# A helical minibinder against a Thermofilum DUF47 family protein

How can a binder cover nonpolar side chains that lie right beside charged ones? That is the problem posed by this mostly helical site on a DUF47 family protein from Thermofilum, where valine, leucine and methionine mingle with arginine, lysine and glutamate. All structures and binding effects described here come from computation, not measurement.

Target sequence: MAASTLLEKLEQVIPGFHGYRQRALLREDDALVRGRVASMLDSAKGRVERMIVVMRKKNIGAALRLDDLRLELIKASQMLKHAKRDGPFEKGEVDERVLEELLKCDYDLVHLALRVVERVVNLSMSLEDREFMDKLNETINIVYELENCIKKREEIISVSKAV

Starting binder, 78 residues: GLTPALRRRRRRWRRLDRLLAQFDRAAERFFQAILRLLDVDPDDEEELEEAEEEVERQERPDRRLARQPKRAIAEILE

The binder meets the target with two helices. Each design is compared with the parent, the best design so far. Substitutions are always in the binder, and the residues they contact belong to the target.

## R12→Q and D24→N

Q: In helix 1, R12 grazes target Q12, and D24 forms a salt bridge with target R47. What happens when both become neutral amides?

A: The result is a large predicted loss. The new glutamine still grazes target Q12, while N24 hardly touches R47. The missing salt bridge is the likelier cause, since asparagine keeps aspartate's shape without its charge. The starting design remains the parent.

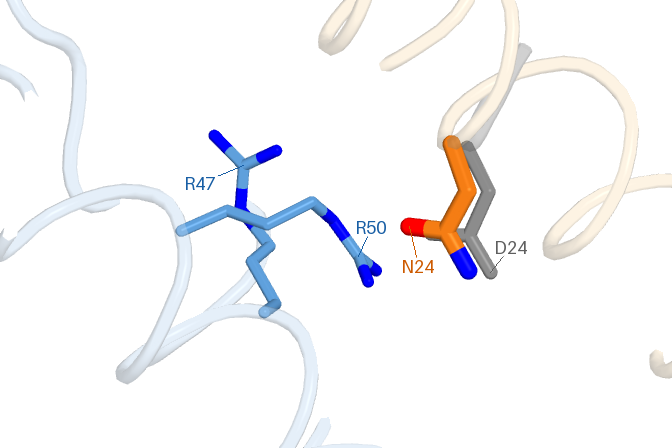
D24→N beside target R47 and R50, with the old side chain gray, the new one orange and target residues blue. In every panel, a dashed line is a polar contact in that particular model; the text follows the consensus of the predictions, so the two can differ.

## R9→Q and D62→A

Q: R9 in helix 1 pairs with target E11, while D62 in helix 2 has no lasting target contact. How does removing both charges play out?

A: Predicted binding is improved, and both substitutions are carried forward. Q9 rests against target Q12, and A62 has no steady partner. The old salt bridge may have been worth little, as exposed ones often are, but the contacts do not explain the gain.

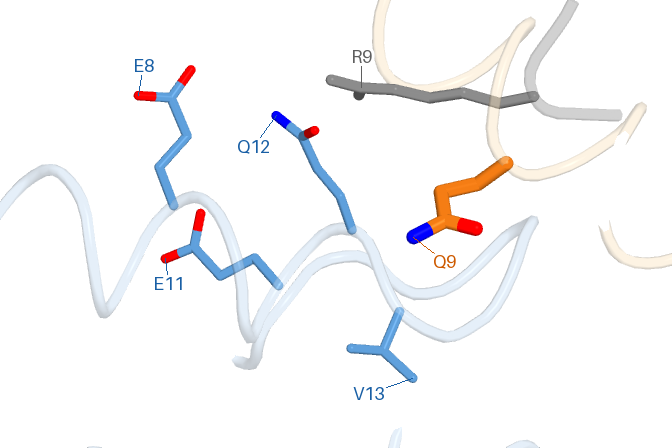
R9→Q near target E8, E11, Q12 and V13.

## L6→Q and R67→H

Q: L6 in helix 1 brushes target Q12, and R67 in helix 2 brushes target N122. What do glutamine and histidine do here?

A: They are expected to reduce affinity sharply, so the parent stands. The binder can no longer be placed reliably on the target. Such light original contacts do not account for this.

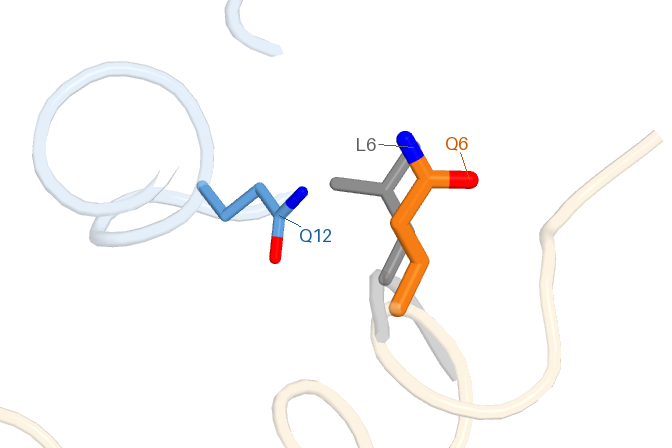
L6→Q near target Q12, overlaid on the parent's pose.

## I34→T and A66→T

Q: I34 in helix 1 lies against target V54 and M125. A66 in helix 2 touches target V121 and makes a backbone hydrogen bond to N122. How does threonine fare at both?

A: This design comes out far behind in the prediction, with no dependable binding geometry. Threonine brings a hydroxyl to nonpolar contacts and suits helices poorly, so either substitution could be responsible.

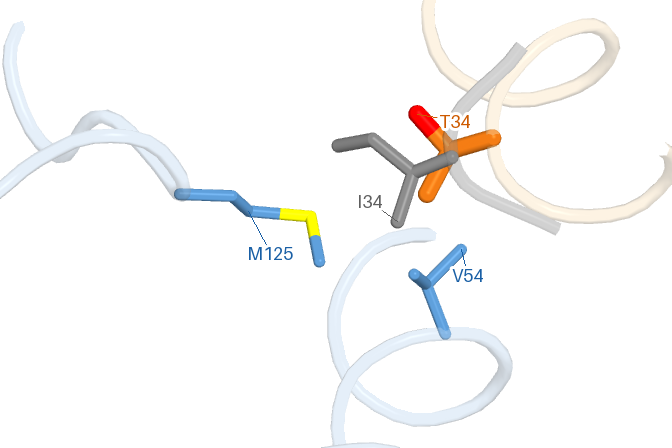
I34→T beside target V54 and M125.

## R63→K and P69→I

Q: In helix 2, R63 hydrogen-bonds to target S126, and P69 just reaches target V121. What follows from lysine and isoleucine?

A: A large predicted gain makes this the new parent. K63 lies against target M125 and I69 against V121, although binder W13 loses a hydrogen bond to the backbone of target V13 and binder I34 leaves M125. Replacing proline plausibly steadies the helix while adding nonpolar contact, but its share cannot be separated from lysine's.

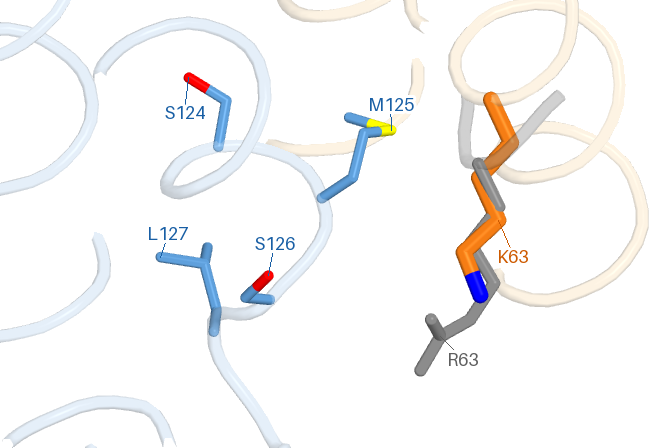
R63→K with target S124, M125, S126 and L127.

## F31→T and L77→P

Q: F31 in helix 1 sits among target R50, M51, V54, S124 and L127. L77, ending helix 2, touches target H111 and L114. How do threonine and proline compare?

A: Predicted binding is reduced, and neither is kept. T31 reaches only R50 and V54. P77 keeps H111, loses L114 and makes backbone hydrogen bonds to target K9 and Y107, while binder A27 meets R50. The additions apparently fail to repay the lost nonpolar coverage.

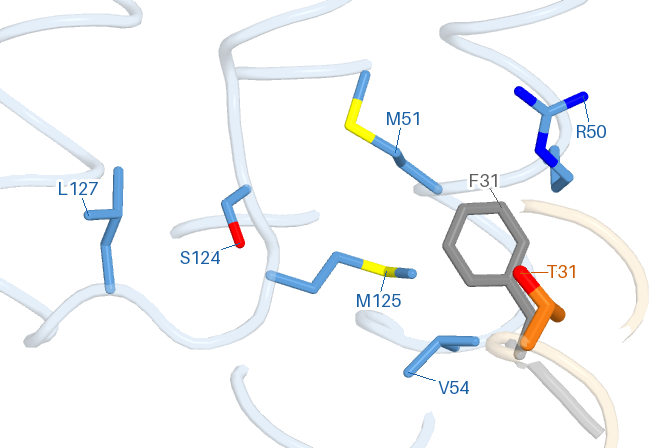
F31→T among target R50, M51, V54, S124 and L127.

## D24→L and I69→N

Q: D24 now forms salt bridges with target R47 and R50, and I69 covers target V121. What if the first turns nonpolar and the second polar?

A: The pair is predicted to destabilize the complex greatly. L24 finds no steady partner, though binder E28 picks up R50. N69 still touches V121, but an amide is probably a poor match for valine, and losing aspartate's charge may compound this.

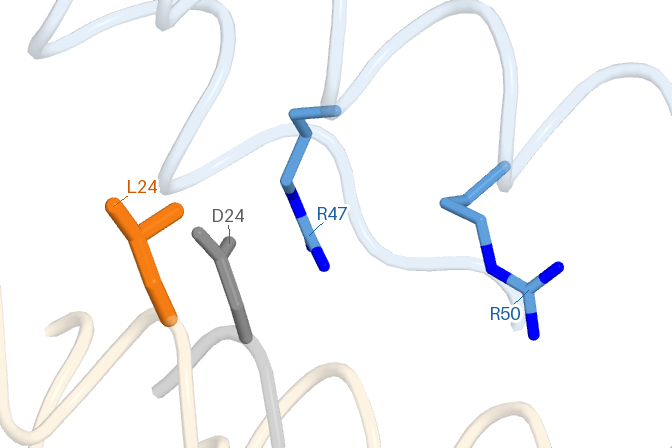
D24→L beside target R47 and R50.

## W13→I and I73→K

Q: W13 in helix 1 spans target P15, R36, M40 and L114. I73 in helix 2 meets target L114, V117 and E118. What is the effect of isoleucine and lysine?

A: Predicted binding is much reduced, and no trustworthy arrangement emerges. Lysine could in principle pair with E118, but it may also put charge against leucine and valine. Losing the broad tryptophan ring could contribute.

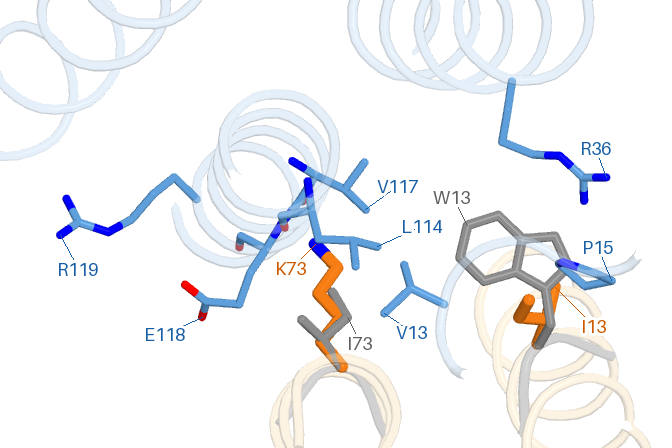
W13→I and I73→K on the parent's pose, near target P15, R36, L114, V117 and E118.

## W13→Q and K63→E

Q: W13 covers the patch around target P15, and K63 leans on target M125. Does exchanging the ring for an amide, and reversing the charge, matter?

A: Predicted binding is essentially unchanged, so the parent stays. Q13 contacts target Q12, V13 and P15, and E63 still touches M125. Unless the effects cancel, neither the ring nor the positive charge seems essential.

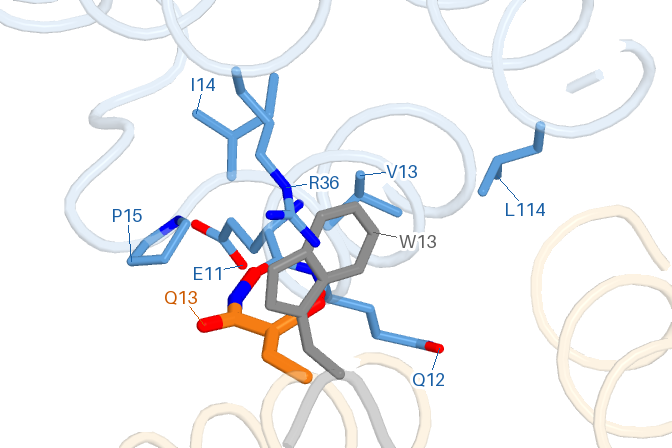
W13→Q near target Q12, V13, P15, R36 and L114.

## L35→F and I73→K

Q: L35 in helix 1 touches target V54 and K57, while I73 touches target L114, V117 and E118. How does phenylalanine do alongside the lysine?

A: The predicted loss is large, and the binder's placement is uncertain. Two similar results sharing I73→K cast suspicion on the lysine, though phenylalanine might also crowd its neighbors.

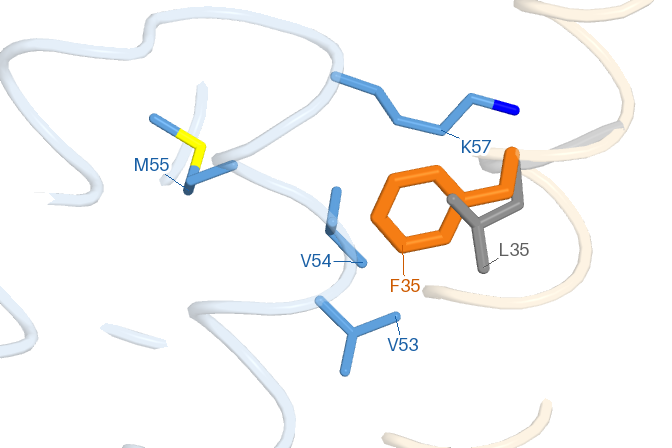
L35→F on the parent's pose, beside target V53, V54, M55 and K57.

## L6→M and L20→Y

Q: In helix 1, L6 skims target Q12 and L20 rests on target V117. What comes of methionine and tyrosine?

A: The design falls far behind the parent in the prediction. Yet M6 touches target E8 and Q12, Y20 contacts V117 and V121 and hydrogen-bonds to the side chain and backbone of S43, and binder E28 pairs with R50. These contacts do not explain the loss, though fitting tyrosine into leucine's space may cause strain.

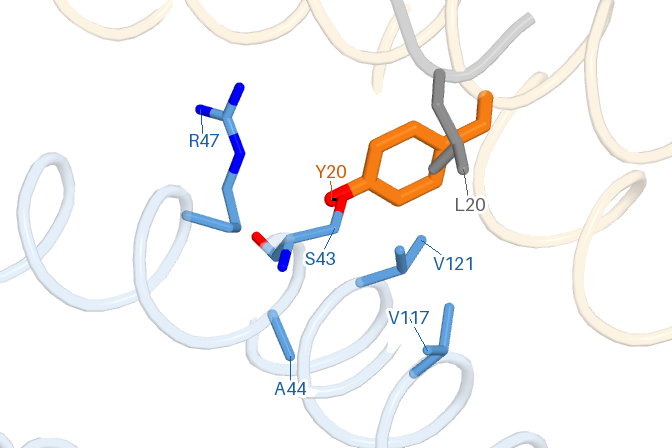
L20→Y with target S43, R47, V117 and V121.

## F23→E and K63→L

Q: F23 in helix 1 covers target V121, S124 and M125, and K63 also touches M125. Where do glutamate and leucine leave the design?

A: They are expected to reduce affinity. E23 keeps V121 and pairs with target R47, which binder D24 gives up. L63 only grazes target S124 and S126. Elsewhere, binder L20 gains a backbone hydrogen bond to R47, binder E28 pairs with R50, and binder I34 regains M125. Trading nonpolar coverage for a relocated salt bridge is probably a poor exchange.

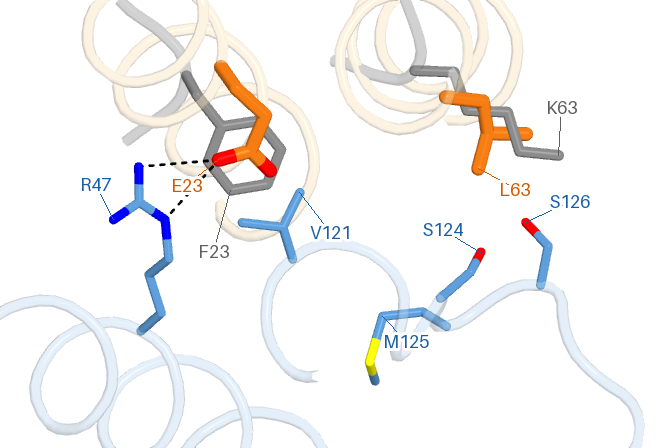
F23→E and K63→L with target R47, V121, S124, M125 and S126.

## W13→D and F23→I

Q: W13 reaches target P15, R36, M40 and L114, while F23 reaches target V121, S124 and M125. What happens without either aromatic ring?

A: A large loss is predicted. D13 contacts only target Q12, and I23 only V121. Since glutamine was tolerated at position 13, aspartate's charge or weak helix preference may matter more than the missing ring. Isoleucine may share the blame.

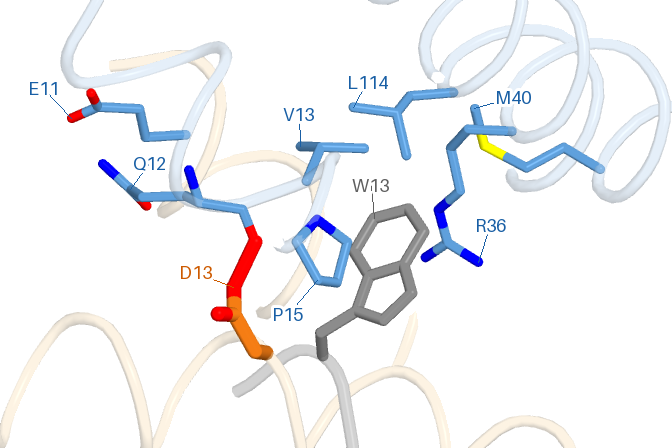
W13→D near target Q12, P15, R36, M40 and L114.

## Q9→L and A62→V

Q: In the parent, Q9 touches target Q12 and A62 touches target M125. What do more hydrophobic side chains bring?

A: The design comes out about level in the prediction and is not adopted. L9 contacts target K9 and Q12, binder R10 hydrogen-bonds to Q12, and V62 has no lasting contact. These positions may be permissive, or small effects may offset each other.

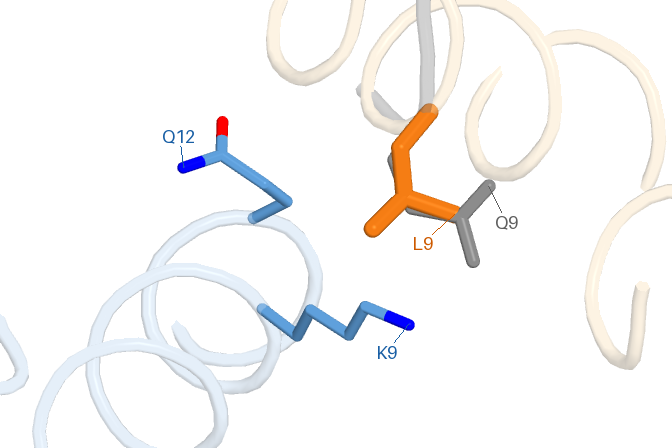
Q9→L near target K9 and Q12, with the parent overlaid on the new pose.

## A66→K and I73→Y

Q: A66 lightly touches target V121 and M125, and I73 sits on target L114, V117 and E118. How does helix 2 respond to larger side chains?

A: Predicted binding drops steeply. K66 contacts target V121, N122 and M125, hydrogen-bonding to N122, and Y73 trades V117 for R115. Binder R10, E28 and I76 gain contacts, but binder K70 leaves E118 and binder L77 leaves H111 and L114. The added bulk plausibly unseats the end of the helix.

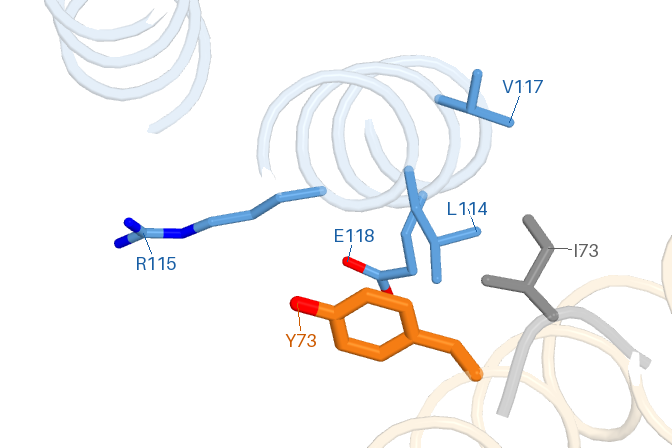
I73→Y beside target L114, R115, V117 and E118.

## F23→L and L38→F

Q: F23 lies over target V121, S124 and M125, while L38, further along helix 1, meets target K57 and K58. What if they swap identities?

A: Little change in affinity is expected, and the parent is retained. L23 keeps V121, and F38 keeps both lysines. Leucine seems adequate at position 23, perhaps because it is nonpolar, unlike glutamate, and suits helices better than isoleucine.

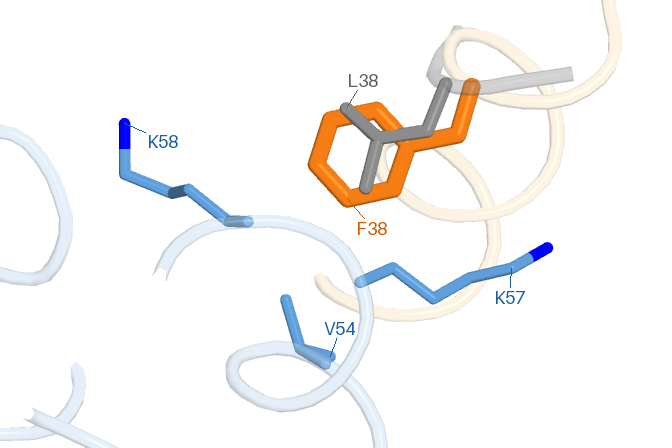
L38→F with target V54, K57 and K58.

## W13→R and A66→N

Q: W13 rests on a patch that includes target R36 and M40, and A66 skirts target V121 and M125. How do arginine and asparagine fare?

A: They are predicted to destabilize the complex severely, leaving no reliable bound structure. Arginine may be repelled by R36, or asparagine may fit poorly in alanine's space.

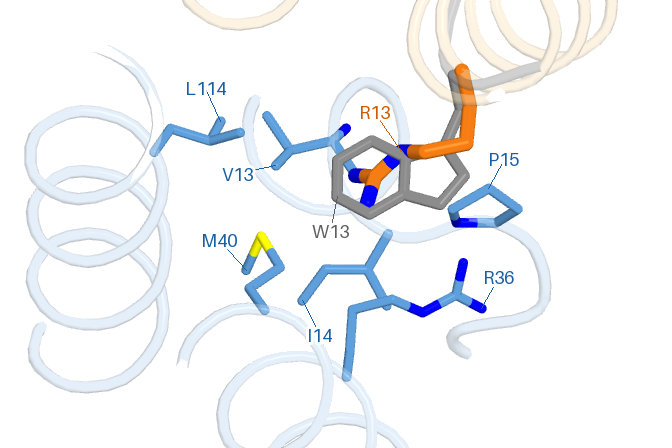
W13→R on the parent's pose, near target P15, R36, M40 and L114.

## D24→Y and K70→Y

Q: D24 pairs with target R47 and R50, and K70 in helix 2 lies against target E118. What does tyrosine do at both positions?

A: Expected affinity is greatly reduced. Y24 makes no steady contact, while Y70 still touches E118. Binder F23 reaches R47 and binder E28 pairs with R50, apparently without making up for the aspartate, though removing lysine's charge could also matter.

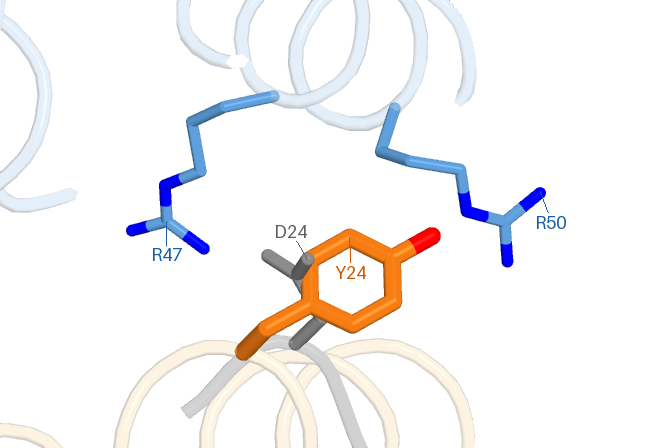
D24→Y beside target R47 and R50.

## R9→Q, D62→A, R63→K and P69→I together

The best design carries these four substitutions. It comes out far ahead of the start in the prediction, with a confidently modelled interface.

Its sequence: GLTPALRRQRRRWRRLDRLLAQFDRAAERFFQAILRLLDVDPDDEEELEEAEEEVERQERPAKRLARQIKRAIAEILE

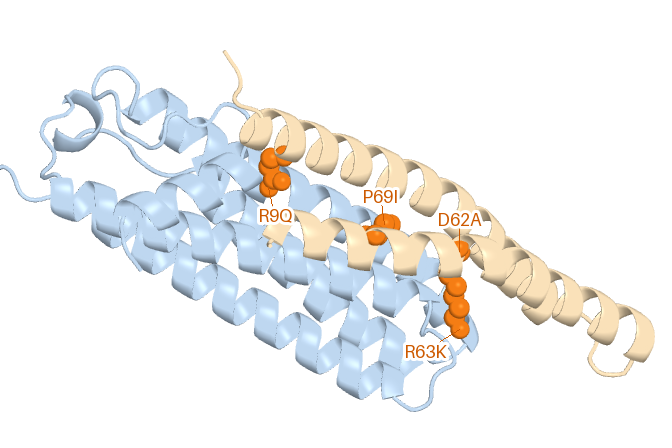
The whole complex, with the target pale blue, the binder pale orange and side chains that differ from the start as orange spheres.

## What this target wants

The predictions favor a nonpolar face with well-placed charge beside it. On helix 1, binder L20, F23 and F30 cover target V117, V121 and M125, while binder F31, I34, L35 and L38 cover the region around target V54 and K57. On helix 2, binder I69, I73 and L77 run from target V121 to H111. A large ring appears preferable at position 31, and aliphatic side chains at 20, 69 and 73.

An acid at binder position 24, facing target R47 and R50, is the clearest polar preference, as every design replacing it shows a large predicted loss. Binder D39 pairs similarly with target K57 but is untested. Positions 9, 38, 62 and 63 look more adaptable, and the predictions tolerate glutamine at 13 and leucine at 23.

Because substitutions come in pairs, these preferences remain inferences. The predictions favor keeping position 66 small and avoiding proline at 69, charge at 13, 23 or 73, and tyrosine at 20 or 73, even where a larger side chain adds contacts.